# Designing a nanobody against a secreted protein of Streptomyces leeuwenhoekii

The target, a secreted protein from Streptomyces leeuwenhoekii: MKTRKIGAALTVALAALAYAGAPAAADGHVQRFDGSARVTFYSTGEKLKVCDGRKDGHSAVGRLYRSDTGKTYSVWRRAGVGCSTFNYSMPEGTDVKYRACLGNWNNKTYWGCSVRVDDEA

The starting nanobody, numbered sequentially along its chain: QVQLVESGGGLVQAGGTLKLSCAASGSTSNIVRRAWYRQAPGKQRELVASIDRGGDTYYADSVKGRFTISKDNAENTLYLRMNSLKPEDTAVYYCKARERSGLSFETYWGQGTQVTVSS

Modelled complex:
């Protein structure tokens, strides 16, 4: 009874904790230094998750470049703190680039962007 | 830092089979996706098939059911088995590898191998 269950459970939990900080190889993530805007890209299903991390009156904005259109799009989380996930339809193999910014939905401006991450749909 | 060399192209009659290989050398531990593209004369290069590090695959509709992408991690080699070849499959076939480098990709291409399918 004594050592089997405790040792096995701790080993599995420690392995899971050691891995929990790294994103899956197929997914990418970027955020502002303080977490106030965060963007996650899921190549499976071509999804972009945009999260607002602060109750400060600003929106979180994902800026998403798509190589199939050659354009960069603003992807807004407008519903306060929390996350929204947006599904896209784009050709497999499309190069994407994304970053997380603060923004003002009323005038559609954005600023304070994170570094940009490259990925592939 | 990664070098890709394709082989296995050639002339084949319609209905035939070819197997393309792409040997990778250099620092391959951070390659996250490998793919076959093709380019016919006067057309844009198009994705044919891809395979990611976890083994998930994609196929263009025009080749689904006829082509099979696979990899051999021990040999650092990517394969494309092409069955039931059609004249429309005539193209230069290119191997592509994407390496994750920090927040970006490095992209590597092979020199290409010609596949010609005669009627």
């Amino acid at each position: 009874m004594k050592t089997r269950k405790i040792g096995a459970a701790l080993t599995v939990a420690l392995a899971a904790l050691a891995y929990a900080g790294a994103p899956a190889a197929a997914d990418g993530h970027v955020q502002r230094f303080d977490g106030s805007a965060r963007v996650t890209f899921y190549s499976t299903g071509e999804k972009l998750k945009v999260c607002d991390g602060r109750k400060d009156g600003h929106s979180a904005v994902g800026r998403l470049y798509r190589s199939d259109t050659g354009k960069t799009y603003s992807v807004w989380r407008r519903a306060g703190v929390g996350c929204s996930t947006f599904n896209y339809s784009m050709p497999e193999g499309t190069d994407v680039k994304y970053r997380a910014c603060l923004g003002n939905w009323n005038n559609k401006t954005y600023w304070g962007c994170s570094v940009r991450v490259d990925d592939e749909a | 830092q990664v070098q890709l060399v394709e082989s296995g192209g050639g002339l084949v009659q319609a209905g035939g089979t070819l197997k393309l290989s792409c040997a990778a050398s250099g620092s391959t531990s951070n390659i996250v996706r490998r793919a076959w593209y093709r380019q016919a004369p006067g057309k844009q290069r198009e994705l044919v098939a891809s395979i990611d590090r976890g083994g998930d695959t994609y196929y263009a509709d025009s080749v689904k059911g006829r082509f099979t992408i696979s990899k051999d991690n021990a040999e650092n080699t990517l394969y494309l088995r092409m069955n039931s070849l059609k004249p429309e499959d005539t193209a230069v076939y290119y191997c592509k590898a994407r390496e994750r480098s920090g927040l970006s990709f490095e992209t590597y291409w092979g020199q290409g191998t010609q596949v010609t399918v005669s009627s």

All structures and changes in binding here are computed, and none has been checked by measurement.

## Candidate 1

Does changing the binder's tyrosine 58 to leucine, leucine 103 to arginine and phenylalanine 105 to leucine make it better or worse? Neither; predicted binding stays comparable. Position 58 lies in the binding loop CDR2 and the others in CDR3, but neither design docks convincingly enough to compare contacts. The starting design remains the incumbent, the best so far.

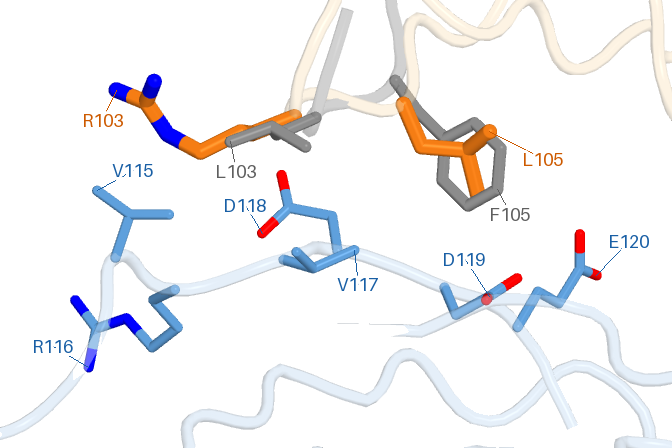
Binder positions 103 (leucine to arginine) and 105 (phenylalanine to leucine) beside target Val115 to Glu120, with old side chains gray, new ones orange and target residues blue. These views use one predicted model apiece and draw its polar contacts as dashes; the text counts only contacts that most of the models share.

## Candidate 2

Are tyrosine 58 to phenylalanine, arginine 100 to valine and serine 104 to aspartate an improvement or a regression? A predicted regression, so the incumbent stays. The CDR3 substitutions remove a positive charge and add a negative one, but without a reliable pose, contacts cannot explain the loss.

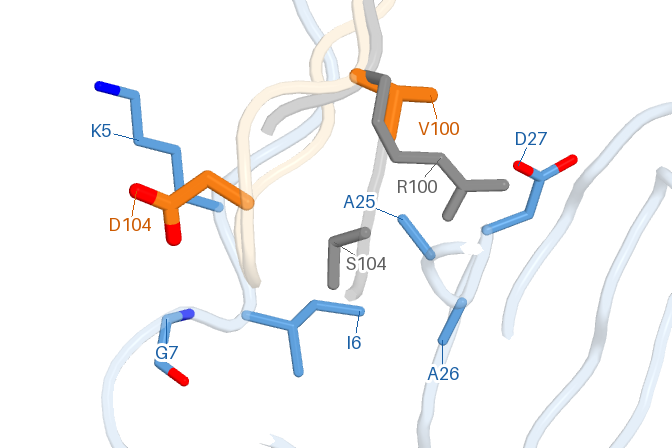
Arginine 100 to valine and serine 104 to aspartate near target Ala25 to Asp27, with the old binder overlaid on the new pose.

## Candidate 3

Is binding preserved, improved or reduced after tyrosine 58 to arginine and leucine 103 to valine? Improved, in the prediction, and this becomes the incumbent. A defined pose appears, with binder Arg58 forming salt bridges to target Glu46 and Glu92. Binder Val103 rests against target Val117, and its backbone hydrogen-bonds to that of target Asp118, much as neighbouring strands pair. Either substitution, or both, could be responsible.

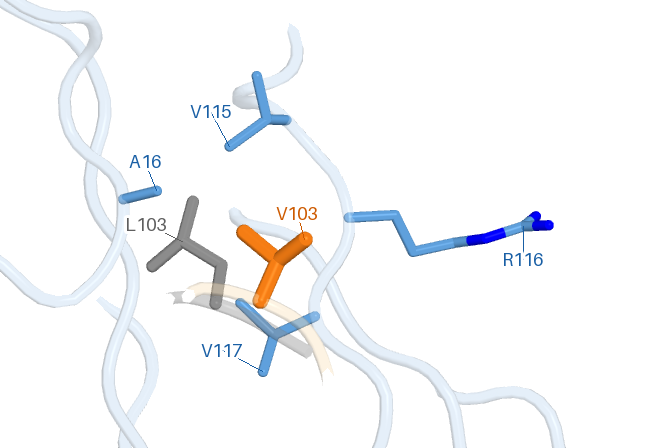
Leucine 103 to valine beside target Val115, Arg116 and Val117.

## Candidate 4

What do glycine 54 to methionine, arginine 100 to tryptophan and glycine 102 to phenylalanine do to affinity? They reduce it sharply in the model, and the pose becomes uncertain. In the incumbent, binder Arg100 forms a salt bridge with target Asp119 and hydrogen-bonds to the backbone of target Asp27 and Asp118. Tryptophan cannot supply that charge, though adding bulk at the glycines, which make little or no contact, may also hurt.

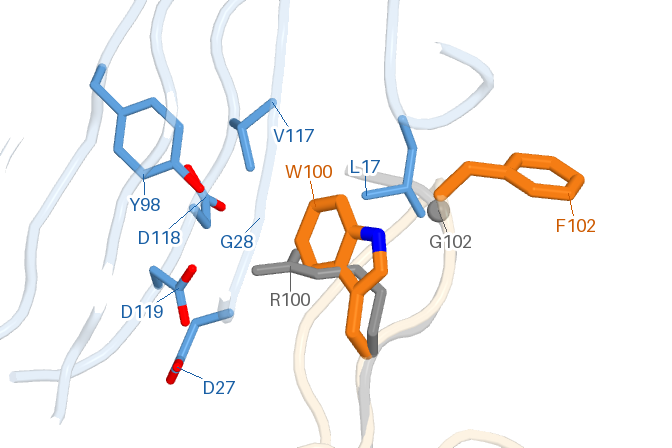
Arginine 100 to tryptophan and glycine 102 to phenylalanine on the incumbent's pose, near target Asp27, Asp118 and Asp119.

## Candidate 5

Does the binder lose affinity with arginine 33 to lysine, aspartate 52 to serine and valine 103 to leucine? No, predicted affinity is preserved, and the incumbent stands. In CDR1, binder Lys33 keeps the salt bridge to target Glu92, while binder Ser52 gives up a hydrogen bond to target Thr44. Binder Leu103 leans on target Val115 instead of Val117 but retains the backbone pairing.

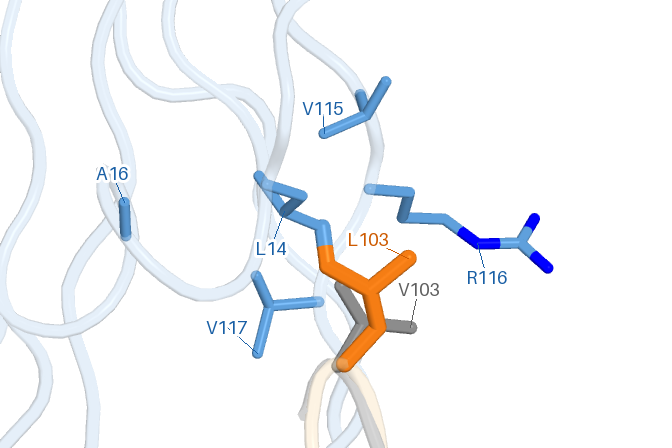
Valine 103 to leucine beside target Val115, Arg116 and Val117.

## Candidate 6

Do valine 32 to leucine, arginine 53 to tyrosine and serine 104 to asparagine make a better or a worse binder? A much worse one, by prediction, with no dependable pose. The original side chains only graze the target: binder Val32 at target Asp27, binder Arg53 at target Ala24 and Ala26, and binder Ser104 at target Asp118. Such light contacts do not explain the loss.

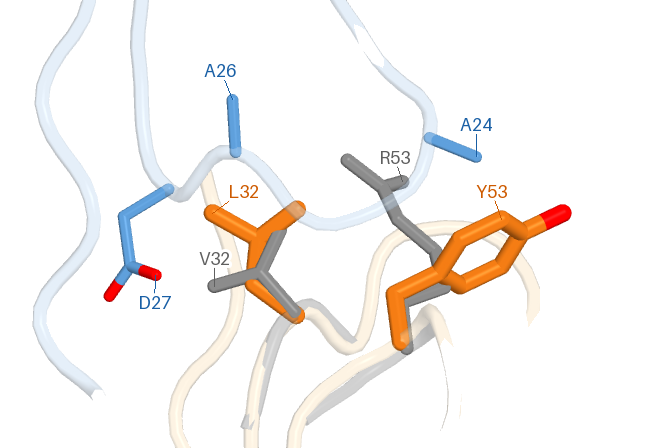
Arginine 53 to tyrosine and valine 32 to leucine on the incumbent's pose, near target Ala24, Ala26 and Asp27.

## Candidate 7

Are serine 104 to lysine and phenylalanine 105 to lysine an improvement or a regression? A large predicted regression, leaving the docking unresolved. The incumbent's Phe105 lies against target Asp118, Asp119 and Glu120. Lysines might seem suited to that acidic stretch, but the result suggests that extra positive charge does not automatically make up for lost packing.

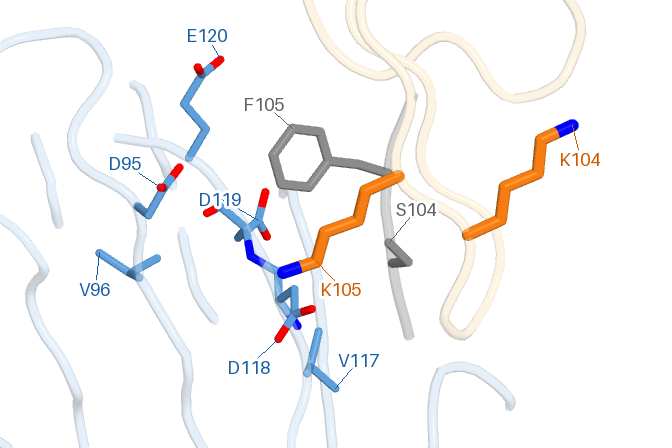
Serine 104 to lysine and phenylalanine 105 to lysine on the incumbent's pose, beside target Asp118 to Glu120.

## Candidate 8

Is binding preserved, improved or reduced after phenylalanine 105 to leucine alone? Predicted binding improves, giving a new incumbent. Binder Leu105 still packs against target Asp118 and Asp119, but no longer Glu120, and the pose shifts. Binder Arg33 leaves target Glu92 to lie against target Glu120 and hydrogen-bond to its backbone, while binder Arg58 gains a hydrogen bond to target Ser43.

Binder Asp52 loses its bond to target Thr44, and binder Arg98 its salt bridge to target Asp27. The smaller side chain may let the nanobody settle more favorably overall.

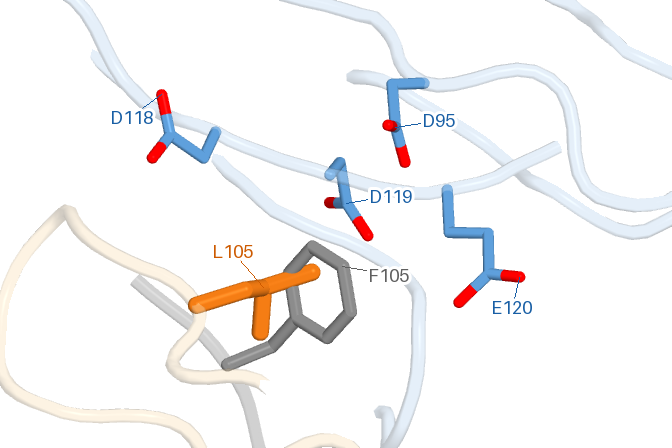
Phenylalanine 105 to leucine beside target Asp95 and Asp118 to Glu120.

## Candidate 9

What do arginine 100 to proline and valine 103 to methionine do to affinity? They greatly reduce predicted affinity, and no clear pose survives. Proline cannot reproduce binder Arg100's salt bridge to target Asp119, and it constrains the loop. Methionine may also disturb the packing on target Val117, so the blame cannot be divided.

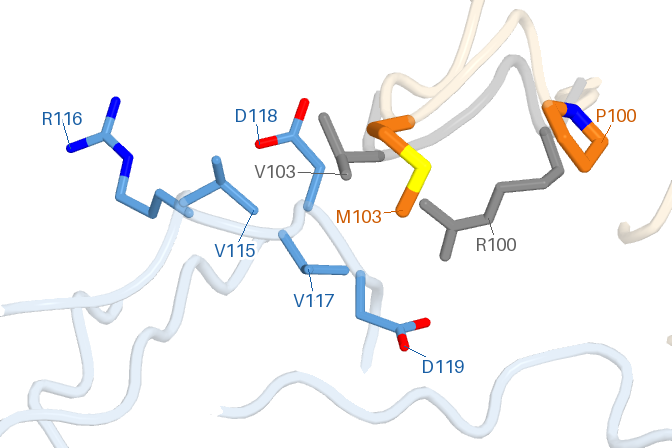
Arginine 100 to proline and valine 103 to methionine on the incumbent's pose, beside target Val115 to Asp119.

## Candidate 10

Does arginine 33 to asparagine cost affinity? Yes, a great deal in the prediction, along with any reliable docking. Binder Arg33 forms a salt bridge with target Glu120 and hydrogen-bonds to the backbone of target Glu120 and Ala121, at the chain's end. Short, neutral asparagine probably lacks both the reach and the charge for this job.

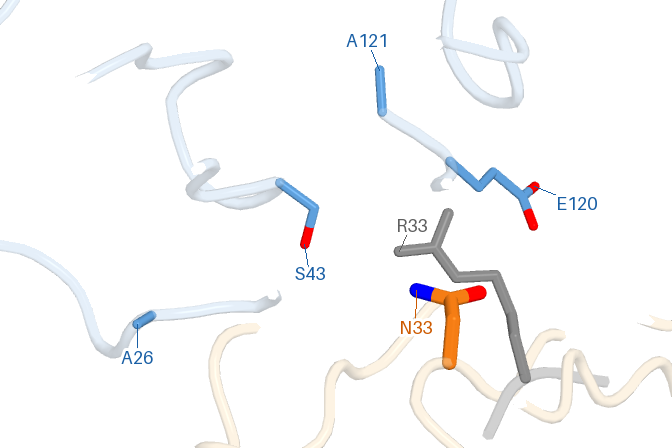
Arginine 33 to asparagine near target Ser43, Glu120 and Ala121.

## Candidate 11

Does serine 104 to threonine make a better or a worse binder? Neither; it is predicted to be comparable, and the incumbent stays. With its extra methyl group, binder Thr104 packs against target Asp118, which serine only brushed. An added contact need not bring a gain.

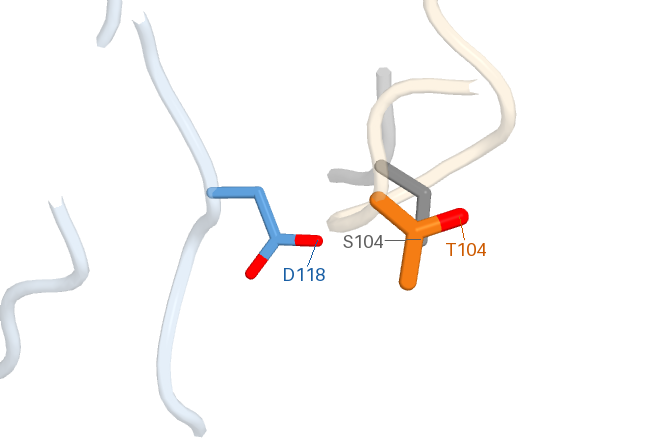
Serine 104 to threonine beside target Asp118.

## Candidate 12

Are arginine 58 to tyrosine, glutamate 99 to glutamine and glutamate 106 to proline an improvement or a regression? A predicted improvement, and all three are carried forward. The restored binder Tyr58 packs against target Glu92, giving up arginine's salt bridge there and its hydrogen bonds to target Ser43 and Ala121. The pose shifts, and binder Arg33 stops packing on target Glu120 while keeping their salt bridge.

Binder positions 99 and 106 make no lasting contact before or after, so contacts do not explain the gain. Removing negative charges near an acidic surface may help, as may stiffening CDR3 with proline.

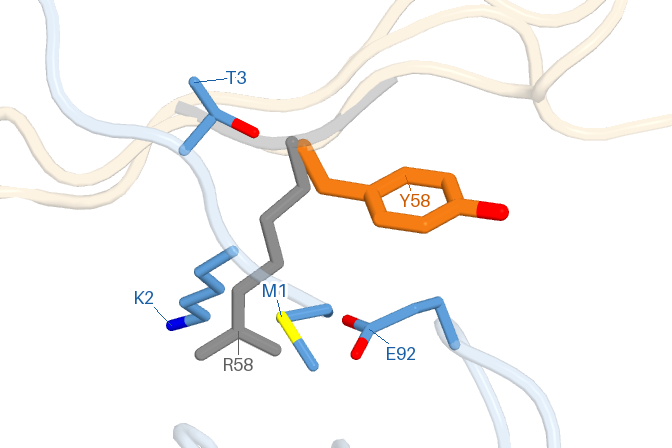
Arginine 58 to tyrosine near target Met1 to Thr3 and Glu92, with the old binder overlaid on the new pose.

## Candidate 13

Is binding preserved, improved or reduced after asparagine 30 to glycine? Preserved, according to the model, so the incumbent stands. This CDR1 position has no persistent contact with the target in either form, which probably explains the tolerance.

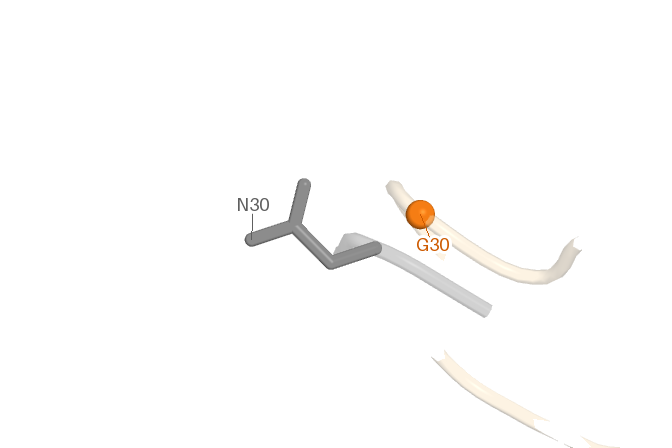
Asparagine 30 to glycine, with no target residue close enough to draw.

## Candidate 14

What do arginine 33 to serine and threonine 57 to isoleucine do to affinity? Computed affinity falls steeply, and the pose is unresolved. The incumbent's Arg33 now forms salt bridges with target Asp27 and Glu120, and hydrogen-bonds to target Ser43 and the terminal backbone. Binder Thr57 makes no stable contact, so losing the arginine is the likelier cause, consistent with candidate 10.

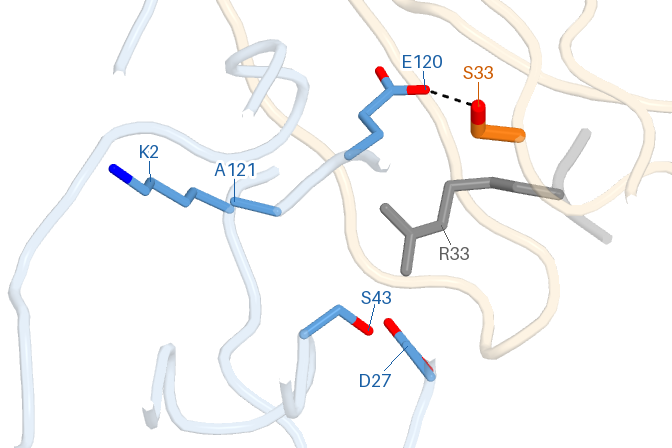
Arginine 33 to serine near target Asp27, Ser43, Glu120 and Ala121.

## Candidate 15

Does the binder lose affinity with aspartate 52 to tryptophan, threonine 57 to asparagine and arginine 100 to proline? Yes, heavily by prediction, and its placement becomes uncertain. Neither CDR2 residue holds the target in the incumbent, whereas binder Arg100 grips target Asp118 and Asp119. Suspicion again falls on the proline, although tryptophan's bulk could contribute.

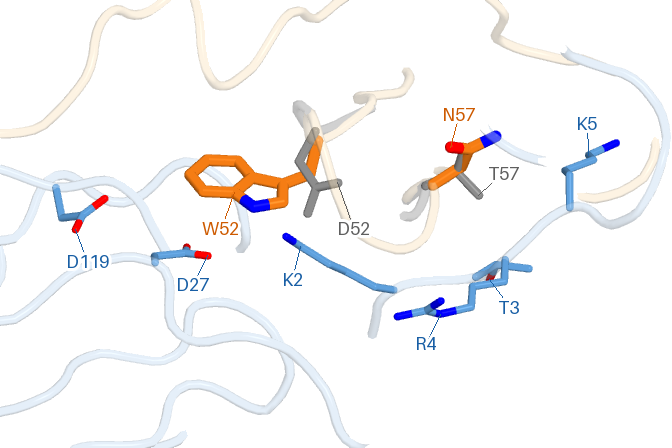
Aspartate 52 to tryptophan and threonine 57 to asparagine on the incumbent's pose, near target Lys2 to Lys5 and Asp27.

## Candidate 16

Does arginine 100 to glutamate make a better or a worse binder? A far worse one in the model, without a credible pose. This substitution isolates the position. Glutamate cannot donate arginine's hydrogen bond to the backbone of target Asp118, and it probably turns attraction to target Asp119 into repulsion.

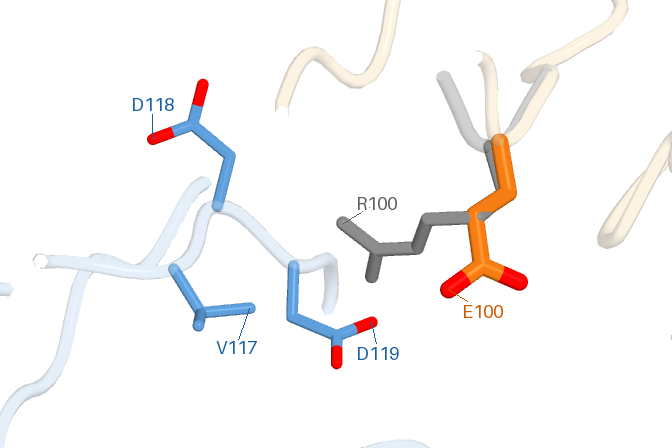
Arginine 100 to glutamate on the incumbent's pose, beside target Val117 to Asp119.

## Candidate 17

Are threonine 57 to serine, valine 103 to isoleucine and leucine 105 to arginine an improvement or a regression? A severe predicted regression, with no settled docking. The first two substitutions are conservative, while the third replaces the leucine lying against target Asp118 and Asp119. As in candidate 7, a long charged side chain may fit poorly here, though neither candidate tests that alone.

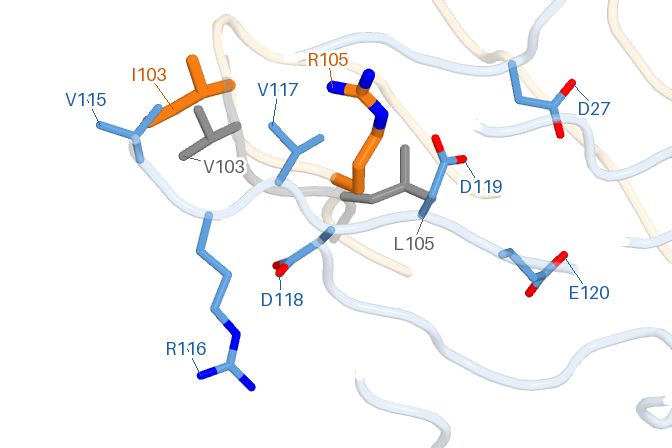
Valine 103 to isoleucine and leucine 105 to arginine on the incumbent's pose, beside target Val115 to Glu120.

## Candidate 18

Is binding preserved, improved or reduced after glycine 54 to aspartate, valine 103 to threonine and serine 104 to arginine? Predicted binding is preserved, and the incumbent stays. Binder Thr103, shaped much like valine, keeps both the packing on target Val117 and the backbone bond to target Asp118. Binder Arg104 only skims that aspartate, and binder Asp54 makes no steady contact.

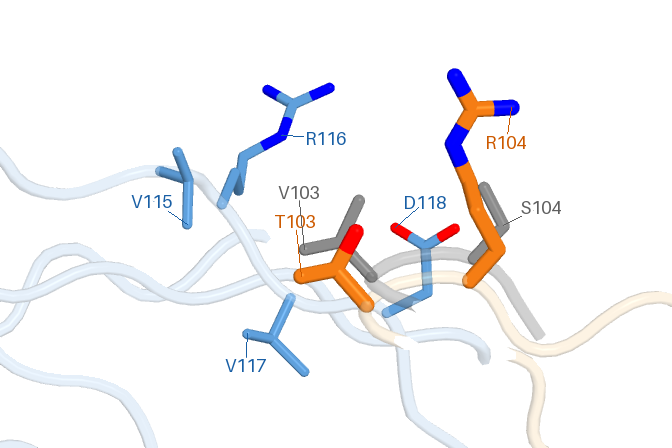
Valine 103 to threonine and serine 104 to arginine beside target Val115 to Asp118.

## Candidate 19

What do arginine 33 to valine and serine 104 to valine do to affinity? They reduce it drastically in the prediction, leaving no trustworthy pose. Valine cannot replace binder Arg33's salt bridges to target Asp27 and Glu120. Since binder position 104 has tolerated threonine and arginine, position 33 is the more plausible cause.

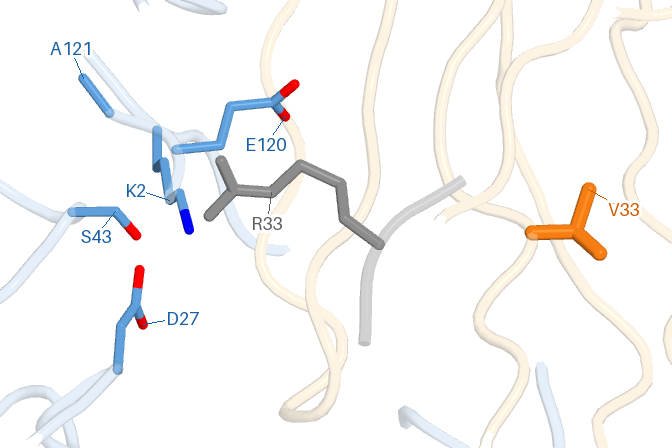
Arginine 33 to valine on the incumbent's pose, near target Asp27, Ser43, Glu120 and Ala121.

## What this target wants from a binder

The best design is candidate 12: QVQLVESGGGLVQAGGTLKLSCAASGSTSNIVRRAWYRQAPGKQRELVASIDRGGDTYYADSVKGRFTISKDNAENTLYLRMNSLKPEDTAVYYCKARQRSGVSLPTYWGQGTQVTVSS

It differs from the start by glutamate 99 to glutamine, leucine 103 to valine, phenylalanine 105 to leucine and glutamate 106 to proline. Its predicted binding is far better, and its modelled interface is moderately confident.

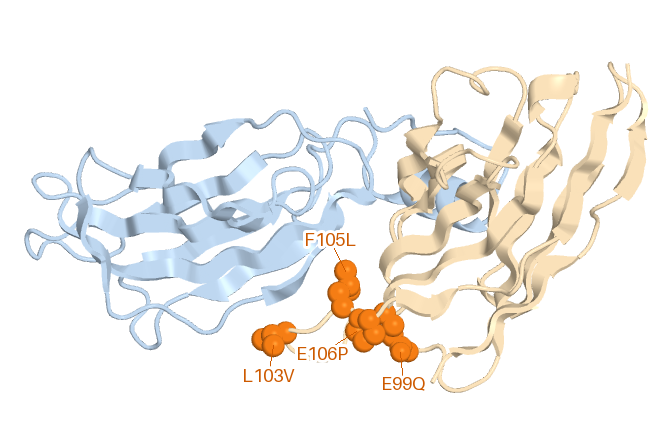
The final complex, with the target pale blue, the binder pale orange and side chains that differ from the start as orange spheres.

The predictions favor well-placed positive charges facing the target's acidic end. Binder Arg33 engages target Asp27 and Glu120, and binder Arg100 engages target Asp119. Binder Lys96 and Arg98, never substituted, also form salt bridges with target Glu120, and Arg98 reaches target Asp95.

They also favor modest, uncharged side chains for packing. At binder position 103, valine or threonine rests on target Val117 while the backbone pairs with target Asp118. At 105, leucine is preferred to phenylalanine. Binder Tyr58 and framework Leu47 lie against target Glu92, while binder positions 30 and 104 allow some variety.

The clearest things to avoid are a short, neutral residue at binder position 33 and an acidic one at 100. Every other replacement of Arg100 also fares poorly, as do lysine and arginine at 105, though always alongside other substitutions.